Student: Which surface does the binder cover on this target, the Ala-tRNA(Pro) hydrolase from Limosilactobacillus?

Target: MTKNATSVYKYLDNEKINYQIVTHPPVYTAEQADKYVQEYQFARTKNLFLKNKAGYYLVTILENKRLNMKKLKENLSTSRFSFARPEELAMKLGITSGAVSPFNLFNDKQHQVTFIIDADIFKNEDLIGCHPNINTATVILGIKDLLQIIKQNGNPVKAVQL

Starting binder: MREELERAAELYEEFLARVERENPDEEEMLAIVKEGKDKAIRALDRETAERFAYYINMLPATSIGEYKELARPIIALLKRYLAANQ

The two are predicted to dock like this:
């Protein structure tokens, strides 16, 4: 079952995290989302759900970058990556494919998904925008706060030069 | 709507053929992806658009070597939709 946005807001409130919510029509691409959030200053990112023999990975990378999967494999000393299917996304993160974001990791009850964040995200912005399990809202919060709460949730977290 | 989806499928087939045949210009390939994306999202229902977008949003974030892995399910999704709705 797809988790809703309220569970994300509740979690953030319980952790006393400062955040903003921007509501908007459904967006399917970064370009569509940018129309509704263009006045806000935060790191613009994309999310990729990957897998290999060692497990599953949610990778957050700057919107304008391309992921070098071979470099990531080498940096993590792991096996070759491939893309997870939408069915695997639903199974591991409890969402449909329209709202992939770091907040989906709170749905990973067994904490088996590793969170990889692009180290370049920290260079220009203190804030990041993420879908709260739905593609009709964007939550803006501190990048360090996001990393902290994902680590507290129990998921492995690695910042990597992507 | 149908015409837009048919054009999007053609664009992704051209994209796949070029990736398989040669060392394509990545900027040109991304322009094809963007044109096809815009056409398909406008024409698809929400559930289908979400599945389409999952694959299509990964194409600009990957290297050319991964394009085939993503392009085939995109083409299949669009063709299956077209067959089921006409």
């Amino acid at each position: 079952m797809t988790k809703n946005a309220t569970s994300v807001y509740k979690y953030l409130d319980n952790e006393k995290i400062n955040y903003q919510i921007v509501t908007h029509p459904p967006v399917y691409t970064a370009e569509q989302a940018d129309k509704y959030v263009q006045e806000y200053q935060f790191a613009r990112t994309k999310n990729l759900f990957l897998k290999n023999k060692a497990g599953y990975y949610l990778v957050t990378i700057l919107e304008n970058k391309r992921l070098n999967m071979k470099k990531l494999k080498e940096n993590l000393s792991t096996s070759r990556f491939s893309f997870a299917r939408p069915e695997e996304l639903a199974m591991k993160l409890g969402i449909t494919s329209g709202a992939v974001s770091p907040f989906n990791l709170f749905n990973d009850k067994q904490h088996q998904v590793t969170f990889i964040i692009d180290a370049d995200i920290f260079k220009n912005e203190d804030l990041i925008g993420c879908h709260p399990n739905i593609n009709t809202a964007t939550v803006i919060l501190g990048i360090k706060d996001l990393l902290q709460i994902i680590k507290q949730n129990g998921n492995p977290v690695k910042a990597v030069q992507l | 709507m149908r015409e837009e989806l048919e054009r999007a499928a053609e664009l992704y087939e051209e994209f796949l053929a070029r990736v398989e045949r040669e060392n394509p210009d990545e900027e040109e390939m991304l322009a094809i992806v963007k044109e096809g994306k815009d056409k398909a999202i406008r024409a698809l229902d929400r559930e289908t658009a979400e599945r389409f977008a999952y694959y299509i949003n990964m194409l600009p974030a990957t290297s050319i070597g991964e394009y085939k892995e993503l392009a085939r399910p995109i083409i299949a999704l669009l063709k299956r939709y077209l067959a089921a709705n006409q």

Tutor: It covers the target's strand residues K46 and L48 and the stretches around Y28, R66 to M69, and F83 to L89, mostly using its own third helix and the following loop. All structures and binding effects here are computed, not measured.

Student: What does the first trial, S63->E, do?

Tutor: Predicted binding is stronger. The binder's loop serine only grazes target L67, whereas glutamate rests against target N68, so extra reach probably helps. This becomes the running best, the base and comparison for the next trial.

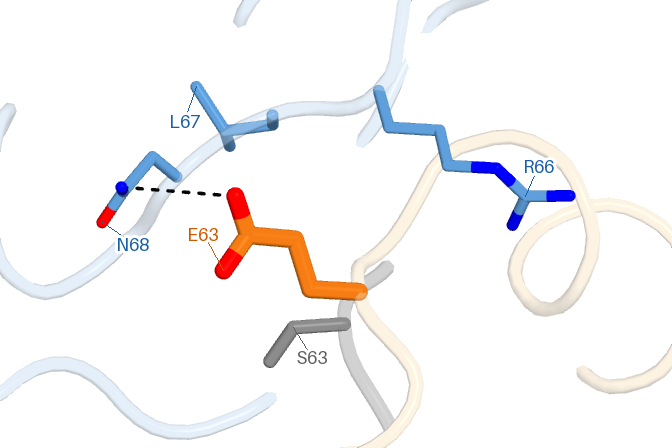
S63->E beside target R66, L67 and N68, with the old side chain gray, the new one orange and target residues blue. Here and below, any dashes link polar atoms that lie close in one sampled model; the text follows the consensus of the predictions, so the two can differ.

Student: What about T62->V + P73->R?

Tutor: The modelled interaction gets stronger, and both are carried forward. Loop residue 62 keeps its contacts with target L48, R66 and F83. In helix 4, proline has no lasting contact, while arginine lies against target F83 and hydrogen-bonds to its backbone. That suggests a role for arginine, though the pair changes together.

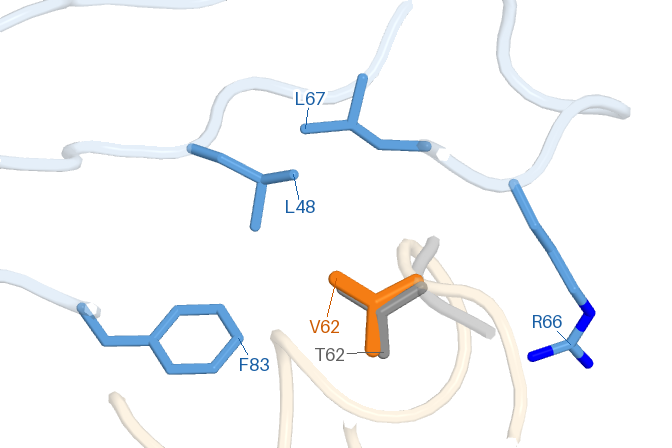
T62->V with target L48, R66, L67 and F83.

Student: And E50->A + V62->T + E63->S + L70->A?

Tutor: This comes out far behind in the prediction. Binder residue 50 trades a backbone hydrogen bond to target S97 for contact with Y28. Residue 62 loses target L48, 63 loses its hold on target L67 and N68, and 70 leaves target F83. The losses may add up, but none can be singled out.

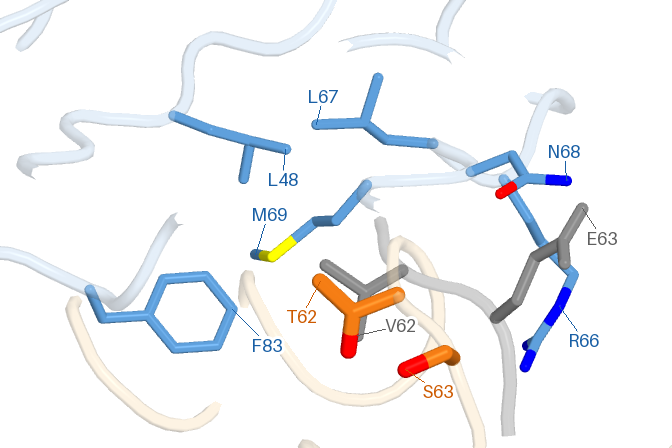
V62->T and E63->S near target L48, R66, L67, N68 and F83.

Student: How does R73->S fare?

Tutor: The predicted effect is negative. Serine gives up both the packing and the hydrogen bond at target F83, presumably because it is too short. This isolated replacement supports keeping arginine.

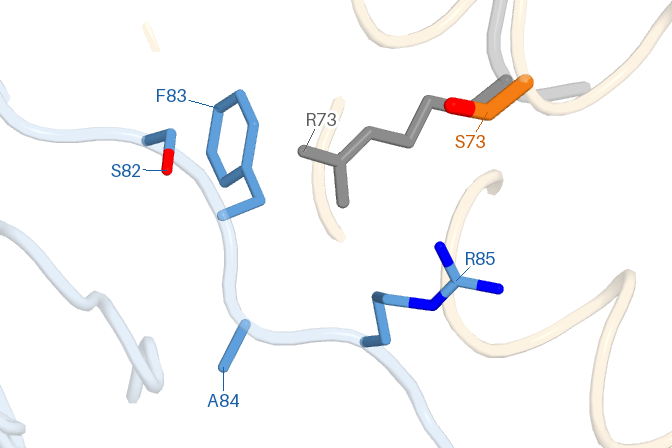
R73->S beside target S82, F83, A84 and R85.

Student: What happens with E66->H?

Tutor: It is predicted to be neutral, so glutamate stays. Both loop side chains touch target M69 and F83. Histidine adds a hydrogen bond to the M69 backbone, but binder L59 and V62 lose their backbone bonds to target R66, perhaps cancelling the gain.

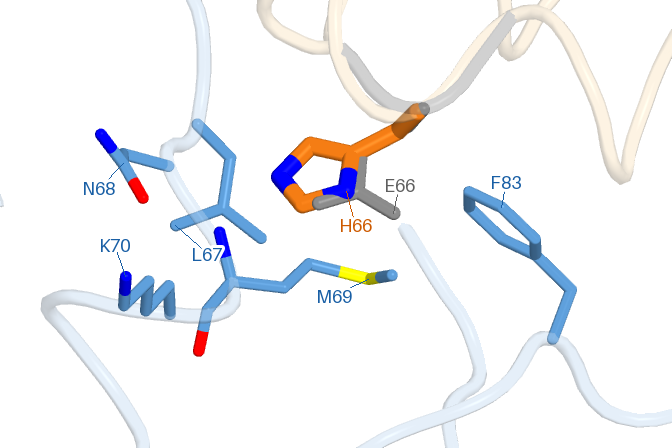
E66->H with target N68, M69 and F83.

Student: And P60->L?

Tutor: The replacement is predicted to be beneficial and joins the running best. Either residue makes backbone hydrogen bonds to target K46 and R66, so its own contacts don't explain this. Leucine may suit helix 3 better than proline does. Elsewhere, binder A53 and Y54 gain packing on target Y28 and V100 respectively, while binder E50 and L59 lose backbone bonds.

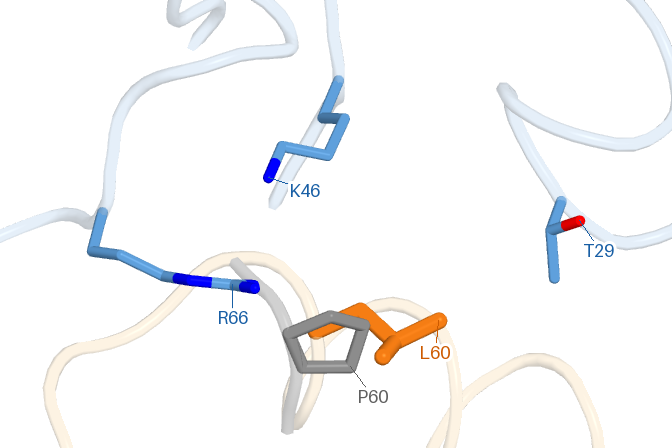
P60->L near target T29, K46 and R66.

Student: What comes of L60->S + R73->A?

Tutor: Predicted binding is weaker. Serine adds a hydrogen bond to target K46 but drops the backbone bond to R66. Alanine loses target F83, which apparently outweighs any relief from removing a positive charge near target R85. Since shortening binder residue 73 alone is also unfavorable, serine need not be to blame.

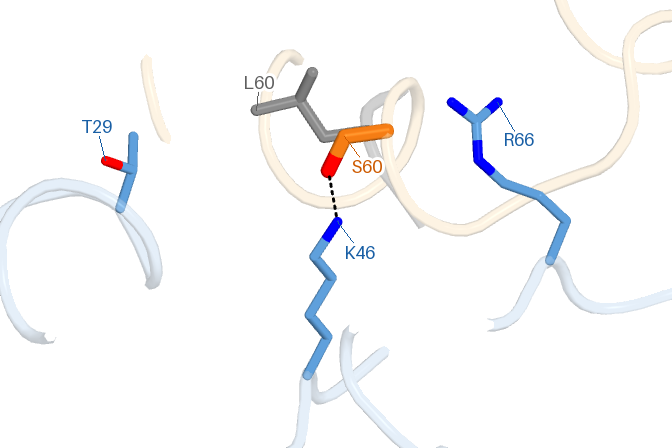
L60->S near target T29, K46 and R66.

Student: How about E63->I?

Tutor: The prediction is essentially unchanged, and glutamate remains. Isoleucine loses the hydrogen bond to target N68, but still leans on R66 and N68 and keeps the backbone pairing with L67. Covering this patch seems to matter more than carrying a charge.

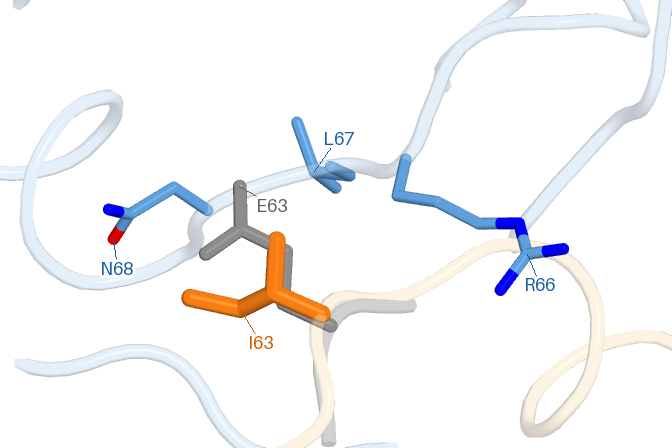
E63->I against target R66, L67 and N68.

Student: What about V33->A + K37->F + R46->E + E66->D?

Tutor: The set comes out ahead in the prediction and becomes the running best. In helix 2, lysine 37 only brushes target T29, while phenylalanine settles against Y28 and T29. Binder residue 33 has no lasting contact either way, 46 loses a marginal touch on target N135, and 66 stays on target M69 and F83. The new aromatic packing is a plausible cause, but it is not isolated.

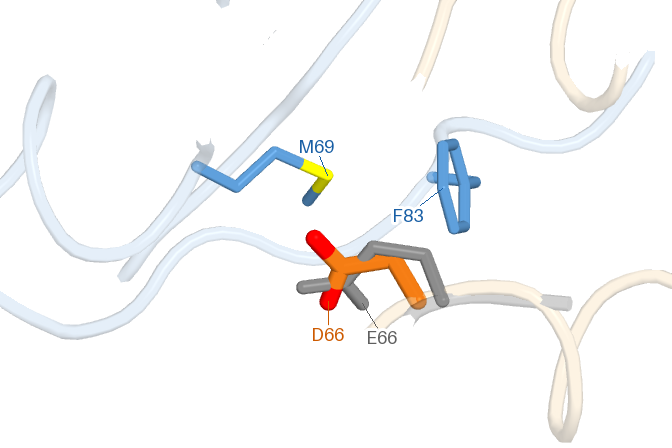
E66->D beside target M69 and F83.

Student: Does E50->Q change anything?

Tutor: The modelled interaction stays about level, so glutamate is kept. Glutamine, in helix 3, gives up a salt bridge with target K3 but retains the hydrogen bond to T96 and packs against it. Binder E46 also gains a hydrogen bond to target Y28. The salt bridge therefore looks dispensable.

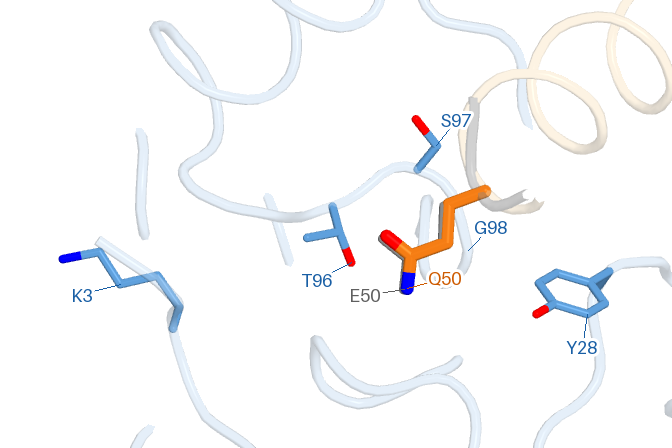
E50->Q with target K3, Y28, T96 and S97.

Student: And Y54->R?

Tutor: The predicted effect is strongly negative. This helix 3 tyrosine nestles among target A84, R85, P86, L89, S97 and V100, hydrogen-bonding to the A84 backbone. Arginine keeps only L89 and bonds to the G98 backbone instead, and binder R51 loses its salt bridge with target E87. A flexible, charged chain probably fills this largely nonpolar hollow poorly.

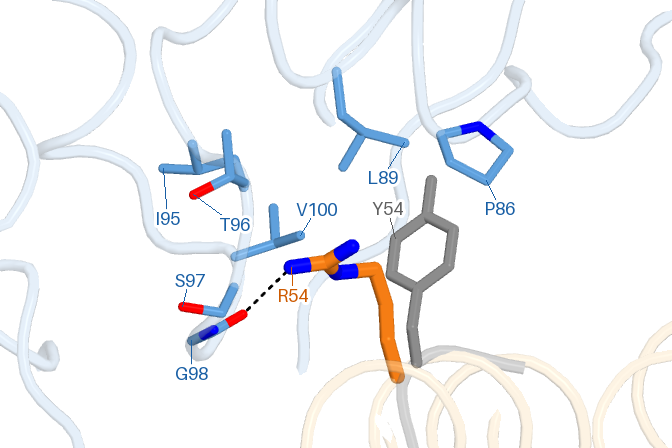
Y54->R among target P86, L89, S97, G98 and V100.

Student: What does N57->L do?

Tutor: The modelled interaction gets much weaker. Asparagine, a turn further along the helix, hydrogen-bonds to the backbone of target Y28. Leucine is similar in size and touches Y28 and T29, but its side chain cannot make that bond. Binder F37 and I41 also lose target Y28, and binder K34 loses its salt bridge with target E31, so asparagine may position this whole edge.

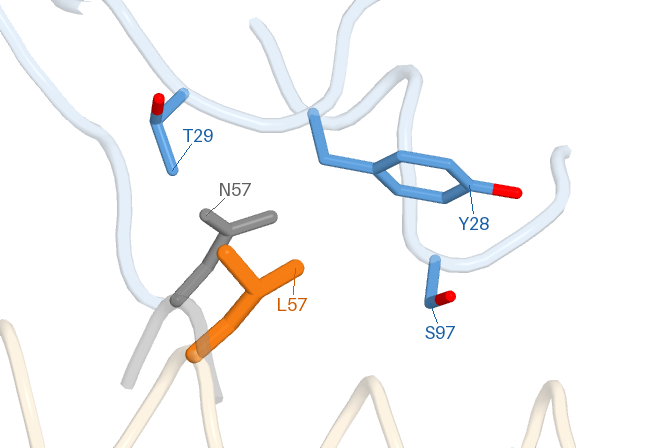
N57->L beside target Y28, T29 and S97.

Student: How does M58->I + E63->Q turn out?

Tutor: It comes out behind in the prediction. Methionine, in helix 3, reaches target L48, F49 and F83, while the shorter, branched isoleucine misses F49. Glutamine preserves glutamate's contacts and adds a hydrogen bond to the backbone of target R66, so suspicion falls on isoleucine.

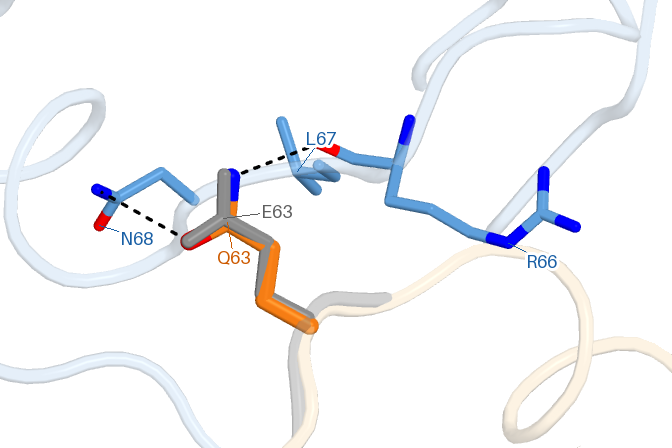
E63->Q with target R66, L67 and N68.

Student: And L60->M?

Tutor: The predicted effect is neutral, and leucine stays. Methionine keeps the backbone bond to target K46 and adds contact with T29, without evident benefit. Both residues favor helices, which may be what this position needs.

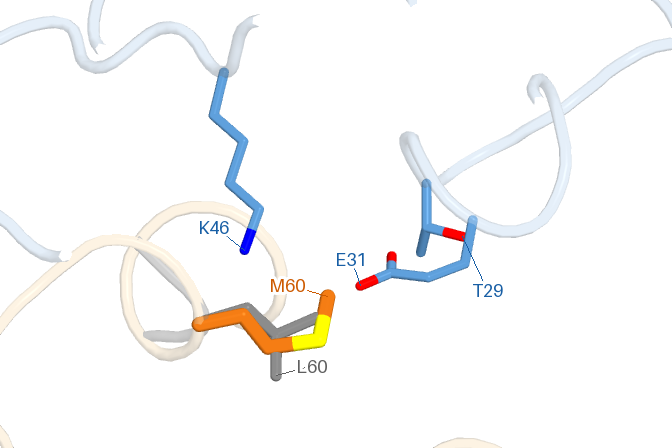
L60->M near target T29, E31 and K46.

Student: What about M58->I + E63->S?

Tutor: The pair is predicted to be deleterious. Isoleucine again misses target F49, while serine retains only the backbone pairing with target L67. Binder Y54 also loses contact with target R85. Both trials containing M58->I fall behind, which implicates it, although serine may contribute here.

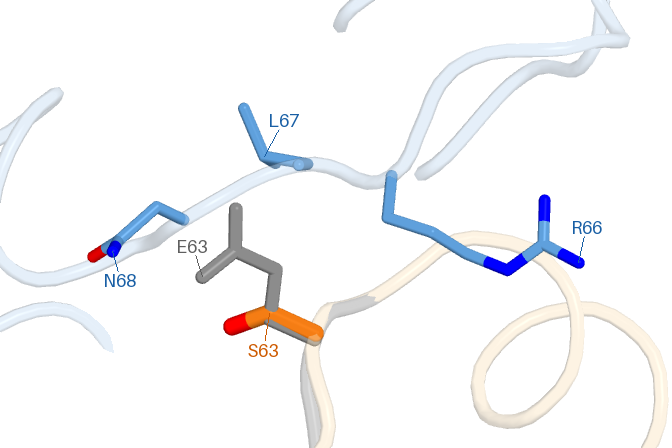
E63->S beside target R66, L67 and N68.

Student: Which design is best overall?

Tutor: The one carrying V33->A + K37->F + R46->E + P60->L + T62->V + S63->E + E66->D + P73->R. Its predicted binding is much stronger than the starting binder's, and its interface is modelled with confidence.

Final binder: MREELERAAELYEEFLARVERENPDEEEMLAIAKEGFDKAIRALDEETAERFAYYINMLLAVEIGDYKELARRIIALLKRYLAANQ

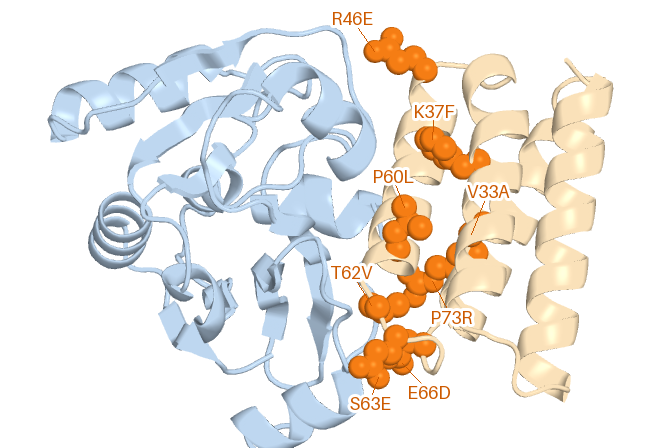
The whole final complex, with the target pale blue, the binder pale orange and side chains that differ from the start as orange spheres.

Student: So what does this target want from a binder?

Tutor: The predictions most clearly favor tyrosine at binder position 54, filling the hollow by target P86, L89 and V100, and asparagine at 57, bonding to the backbone of target Y28. They also favor arginine at 73, reaching target F83, leucine or methionine over proline at 60, and a residue at 63 large enough to cover target N68, whether glutamate or isoleucine.

Support for methionine at 58, reaching target F49, and phenylalanine at 37, against target Y28, comes only from combined replacements. Binder positions 50 and 66 tolerate the uncharged alternatives tried. The predictions argue against arginine at 54, leucine at 57, short side chains at 63 or 73, and probably isoleucine at 58.